# Substitutions in a minibinder against Eubacterium Gp10

Target, the Gp10 protein from Eubacterium: MTLSDLIYKLTEDIPNIFESWYRQELDKTHGVFQQISEEPQVYADGYYDSVEHTYRFDVFSSSIDEADAVMKKIRAALESGGFIWQGTQFEYLSEIDYYHNSQKFLILTEENNG

Starting binder: MSKLEELAEKIKELVEENGVKVSNIKDEYEGKSIVILAFILDNFIDTLAAIDDEELRKKQIKGGVEFLEELKTDFPELKEEIIKLMKEFLSQ

Predicted structure:
Amino acid sequence: MTLSDLIYKLTEDIPNIFESWYRQELDKTHGVFQQISEEPQVYADGYYDSVEHTYRFDVFSSSIDEADAVMKKIRAALESGGFIWQGTQFEYLSEIDYYHNSQKFLILTEENNG
Amino acid sequence: MSKLEELAEKIKELVEENGVKVSNIKDEYEGKSIVILAFILDNFIDTLAAIDDEELRKKQIKGGVEFLEELKTDFPELKEEIIKLMKEFLSQ
């Protein structure tokens, strides 16, 4: 099972959350996620047995209450699956009257160079 | 100017050249969806700039092409031009 498959499973009850790019109905509350980094946890001898994956989730809505609710649902869902919340940033897009929040999550996988 | 910044700027110019006014985008109209997409693309490009891995970056752009190919819009010519720019970027 890939991390993308895991994320979709964890967020299956949250509508309009998609990997990489948006889908139809951009004028409704929606979100996207993507992996932004893979970093091996390297020991002094160059060996690693795990990889850190950082994912970014962006939620957009014309309703601040809906944006906040979806944000909290995503965080709870991902934390239940072993993701570690790394923070949230908030933005108001005054040109389109939209609320945007951006969350980062970290997860470790067992991977090695041996 | 980075190649990613050039892509973002070209996409923004195409949206503006097609007469979409940002100041009138609160209503539900398919043209508004394209303008909302242009603003969301700025965030997407910032995310691409944060990605250190070329394969992950290309995966993101390829996903964007797939999305745009399925998008129904009143601006089909604009959509095709954006797709062309993204595909040219992928071929570098």

Every structure and outcome here is computed rather than measured.

## Asn43Asp/Phe67Ile

Q: How does the binder respond to Asn43Asp/Phe67Ile?

A: The pair is predicted to be harmful. Asn43 hydrogen-bonds to target Arg56 and Asp58, while Phe67 rests against target Trp21, Tyr22 and Arg23. The variant has no reliable pose. Repulsion from Asp58 or lost aromatic packing could be responsible, so the starting design remains the template for further substitutions.

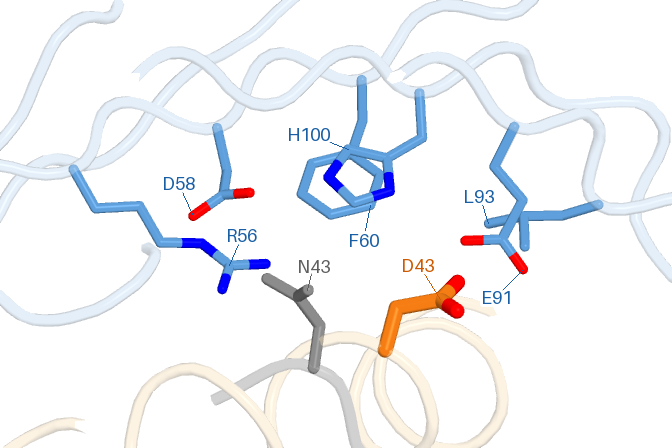
Asn43Asp near target Arg56, Asp58 and His100, with the old side chain gray, the new one orange and target residues blue. The close-ups each come from a single predicted structure, whose polar contacts are dashed; the description keeps to bonds found in a majority of the models.

## Ile51Leu

Q: What does Ile51Leu do in the loop after helix 2?

A: It is predicted to be harmful. Ile51 touches target Ile36, whereas the leucine variant cannot be placed confidently. Both residues are hydrophobic, so shape may matter here.

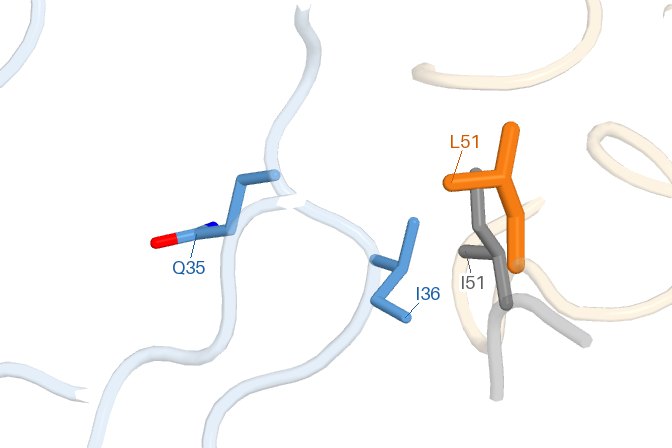
Ile51Leu beside target Gln35 and Ile36.

## Ala50Val

Q: How does Ala50Val fare in helix 2?

A: The prediction is harmless, with no clear gain. Alanine only grazes target Ile36 and valine packs against it, but other contacts are traded along the helix. The template keeps alanine.

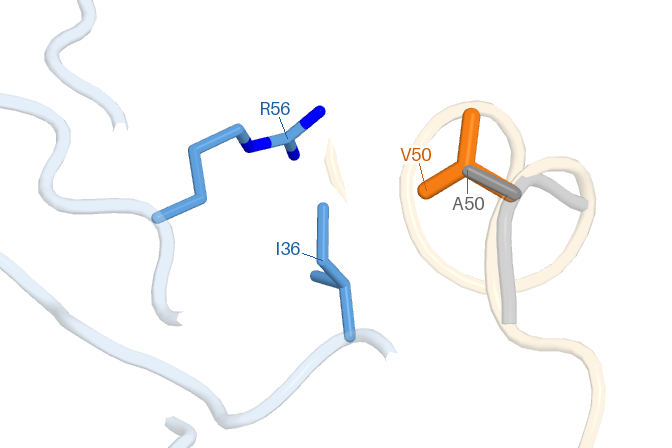
Ala50Val beside target Ile36 and Arg56.

## Ala50Leu/Gly63Lys

Q: What comes of combining Ala50Leu/Gly63Lys?

A: Together they are predicted to be helpful. Leu50 reaches target Arg56. In helix 3, Gly63 hardly meets target Trp21, whereas Lys63 forms a salt bridge with target Glu19. The pose shifts, and binder Gln60 loses its hydrogen bonds to target Ser20 and Trp21. Neither substitution can take sole credit, and both enter the template.

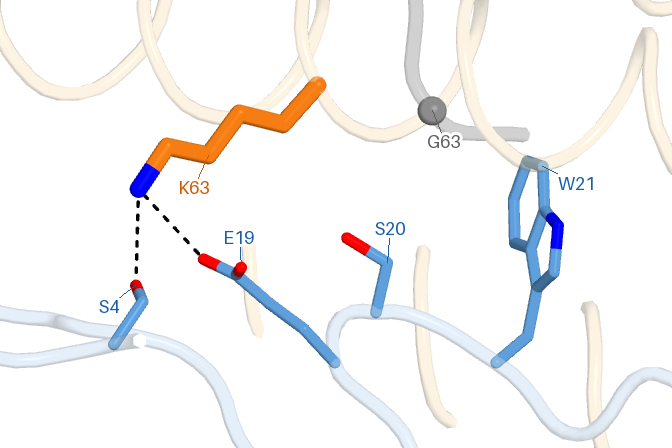
Gly63Lys near target Glu19, Ser20 and Trp21.

## Asn43His

Q: What happens with Asn43His in helix 2?

A: A harmful effect is predicted. Asparagine's amide can both accept a hydrogen bond from target Arg56 and donate one to target Asp58. Histidine yields no dependable pose, perhaps because its ring cannot reproduce that geometry.

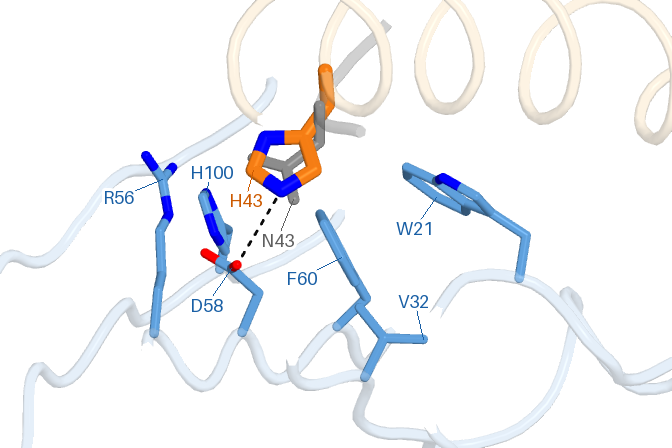
Asn43His near target Arg56, Asp58 and Phe60.

## Phe44Leu/Glu70Lys

Q: What is the effect of Phe44Leu/Glu70Lys?

A: This variant is predicted to be very harmful. Phe44 in helix 2 contacts target Ser20 and Gln34, and Glu70 in helix 3 lies against target Arg23. No convincing pose survives. Removing the ring or putting a positive charge beside arginine could each contribute.

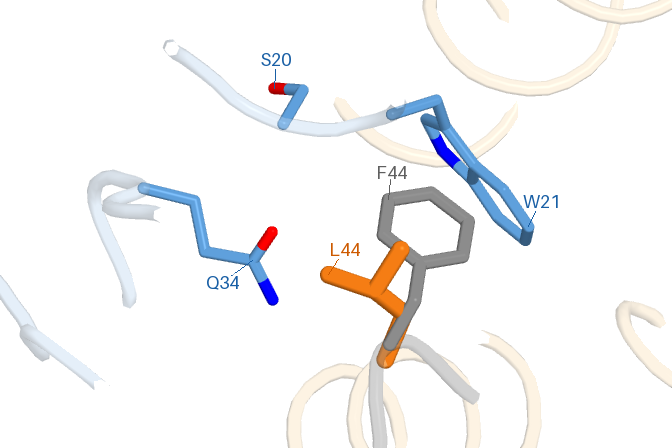
Phe44Leu near target Ser20, Trp21 and Gln34.

## Gly31Lys

Q: Does Gly31Lys in helix 2 make a difference?

A: It is predicted to be very helpful, and joins the template. Neither residue makes steady target contact, but binder Phe39 moves from target Glu95 and Ile96 to Phe60, Glu91 and Tyr98. Replacing flexible glycine may steady the helix, though the contacts alone do not establish why.

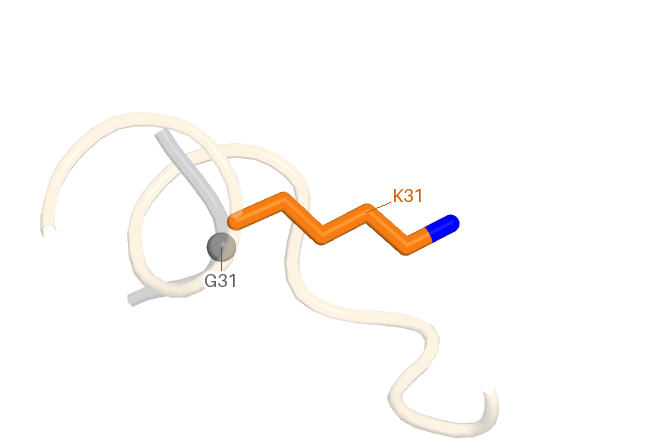
Gly31Lys, with the old binder laid onto the new pose and no target residue close enough to draw.

## Phe44Met

Q: Where does Phe44Met lead?

A: The predicted result is very harmful. In this template Phe44 sits against target Trp21, and with methionine the pose becomes uncertain. A flexible chain is probably a poor replacement for a flat ring beside tryptophan.

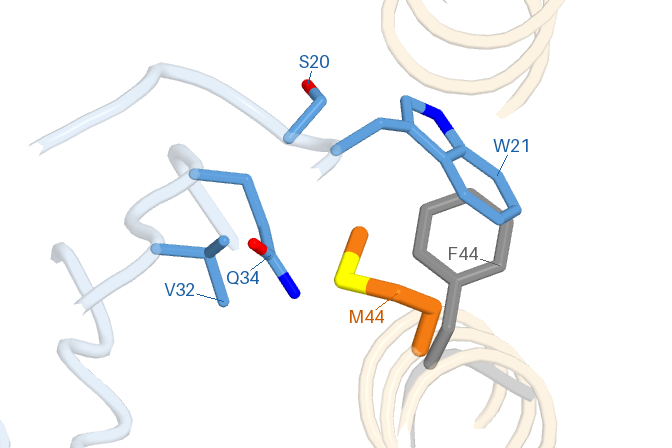
Phe44Met near target Ser20, Trp21 and Gln34.

## Ile34Leu

Q: How does Ile34Leu in helix 2 compare?

A: This substitution is predicted to be helpful and is carried forward. Neither side chain steadily touches the target, and binder Gly64 loses a backbone hydrogen bond to target Trp21. The contacts do not explain the gain, although leucine generally suits helices better than isoleucine.

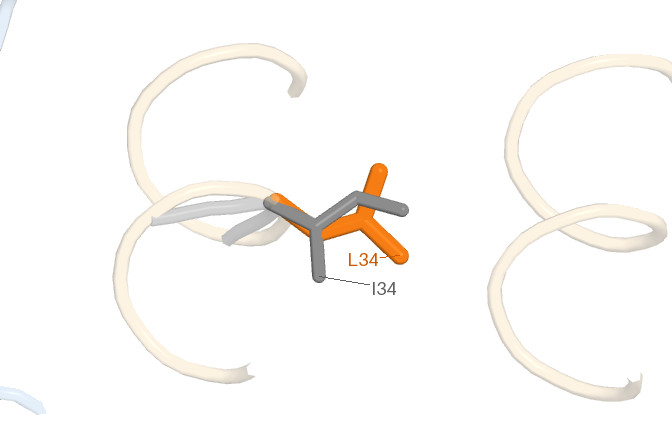
Ile34Leu, with no target residue close enough to draw.

## Leu50Trp

Q: What follows from Leu50Trp?

A: Tryptophan is predicted to be very harmful. Leu50 nestles against target Ile36 and Arg56, while Trp50 contacts target Lys104 instead. The site accommodates alanine, valine and leucine, so the double ring is probably too bulky.

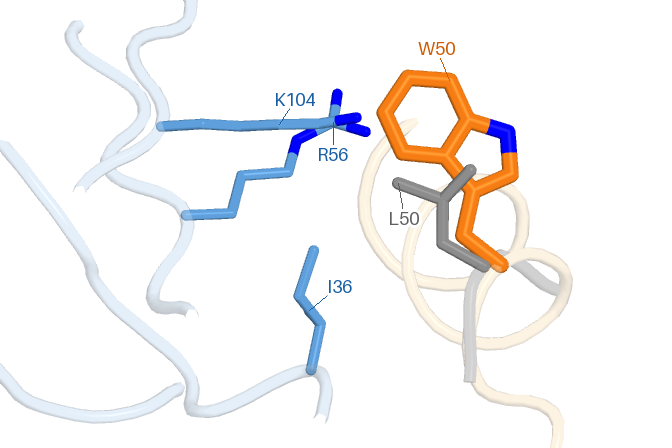
Leu50Trp near target Ile36, Arg56 and Lys104.

## Gln60Lys

Q: How does helix 3 take Gln60Lys?

A: The change is predicted to be very harmful. Gln60 lies against target Gln35, and the lysine variant lacks a trustworthy pose. A neutral amide may suit this spot better than a charge, but that contact says little about why.

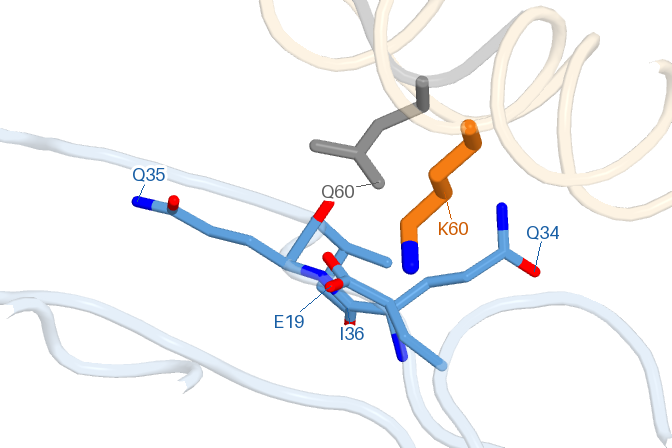
Gln60Lys near target Gln34, Gln35 and Ile36, with the variant laid onto the earlier design's pose.

## Ile51Val/Leu71Ile

Q: What about two loop substitutions, Ile51Val/Leu71Ile?

A: The combination is predicted to be very harmful. Val51 still touches target Ile36. Ile71 retains leucine's contact with target Trp21 but exchanges target Leu26 for Arg23, and binder Leu37 also loses Leu26. Weaker packing there is plausible, though neither substitution is isolated.

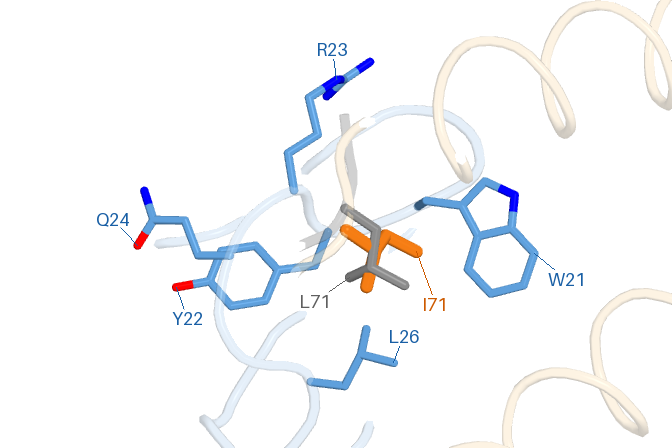
Leu71Ile near target Trp21, Arg23 and Leu26.

## Asn43His on the current template

Q: What does Asn43His do with Lys31 and Leu34 in place?

A: Here it is predicted to be very harmful. Histidine keeps the hydrogen bond to target Asp58 and the contact with target Phe60, but loses the bond to target Arg56, as does binder Thr47. This suggests that asparagine supports a wider polar network.

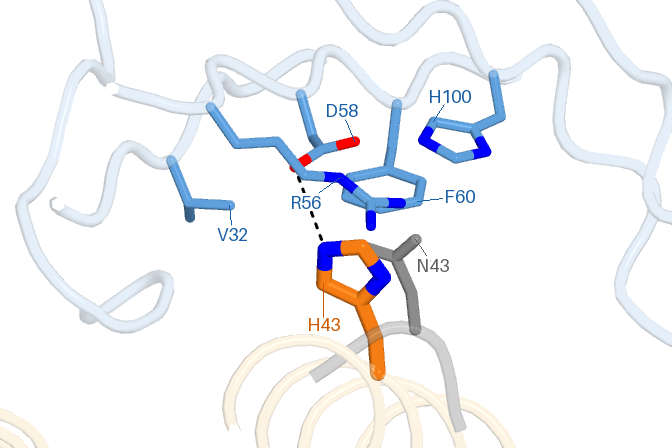
Asn43His near target Arg56, Asp58 and Phe60.

## Leu56Lys

Q: How does Leu56Lys play out in helix 3?

A: A very harmful outcome is predicted. Leu56 covers target Gln35, Ile36 and Ser37, while lysine leaves the binder without a credible placement. This patch probably prefers nonpolar packing to a charge.

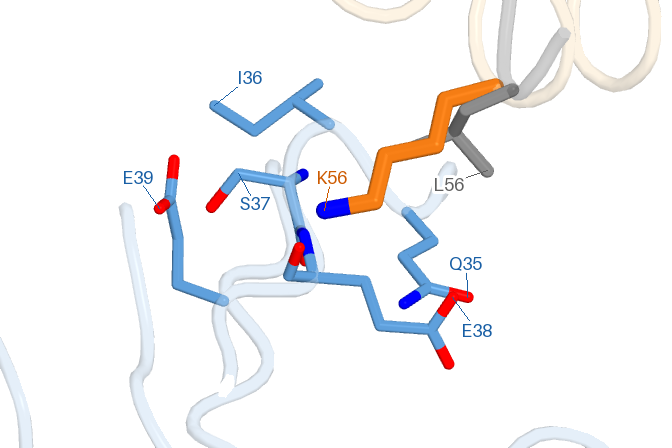
Leu56Lys near target Gln35, Ile36 and Ser37, with the variant laid onto the earlier design's pose.

## Val35Ala

Q: What results from Val35Ala in helix 2?

A: It is predicted to be harmless, leaving the design about level. Both residues touch target Ile96. Binder Ile36 loses contact with that residue, while binder Lys32 gains a hydrogen bond to its backbone, possibly compensating. Valine stays.

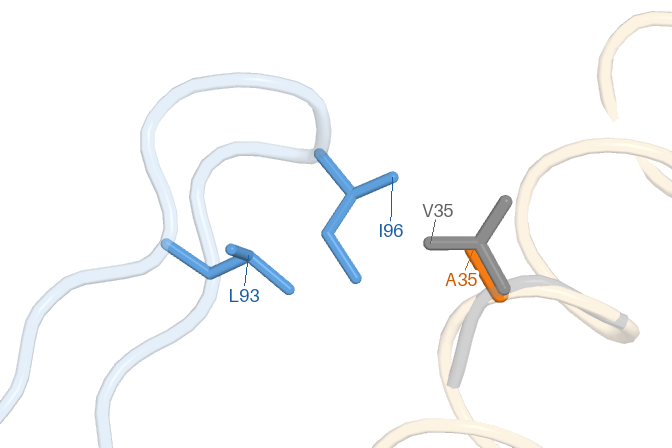
Val35Ala beside target Leu93 and Ile96.

## Lys63Glu

Q: What does the charge reversal Lys63Glu bring?

A: It is predicted to be very harmful. The salt bridge from Lys63 to target Glu19 gives way to a hydrogen bond with target Ser20. Binder Lys59 picks up Glu19, but binder Ile40 and Leu41 lose target Trp21. Repulsion from Glu19 plausibly disturbs the interface.

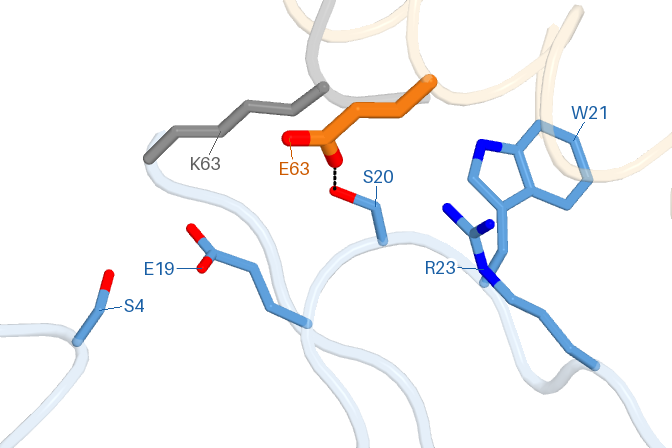
Lys63Glu near target Glu19, Ser20 and Trp21.

## The resulting design

The best design carries Gly31Lys/Ile34Leu/Ala50Leu/Gly63Lys. It is predicted to be far better than the start, with a confidently modelled interface.

Final binder: MSKLEELAEKIKELVEENGVKVSNIKDEYEKKSLVILAFILDNFIDTLALIDDEELRKKQIKKGVEFLEELKTDFPELKEEIIKLMKEFLSQ

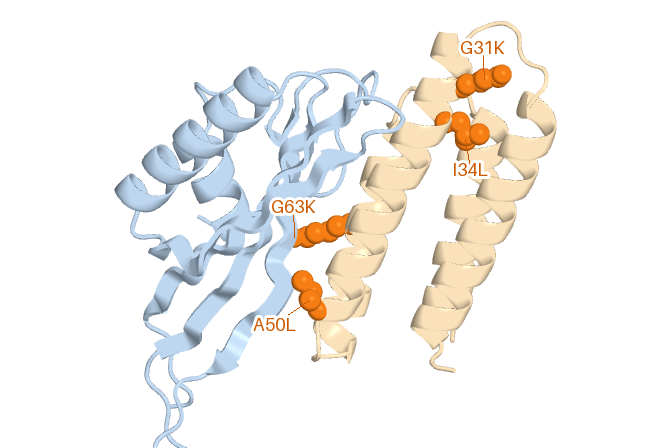
The final complex, with the target pale blue, the binder pale orange and side chains that differ from the start as orange spheres.

## What Gp10 wants from a binder

The predictions favor hydrophobic packing around target Trp21 and Leu26, supplied by binder Leu37, Ile40, Leu41, Phe44, Phe67, Leu68 and Leu71, with an aromatic ring preferred at 44. Binder Phe39 covers target Phe60 and Tyr98. Target Ile36 suits the aliphatic side chains of binder Leu50, Ile51 and Leu56, while binder position 35 tolerates valine or alanine.

Among polar contacts, the models favor binder Asn43 bridging target Arg56 and Asp58, supported by binder Thr47, and neutral binder Gln60 beside target Gln35. Opposite charges pair binder Lys63 with target Glu19 and binder Glu70 with target Arg23. Away from direct contact, helix-friendly Lys31 and Leu34 are preferred in the binder.

The predictions argue against histidine at binder position 43, methionine at 44, tryptophan at 50, leucine at 51, lysine at 56 or 60, and glutamate at 63.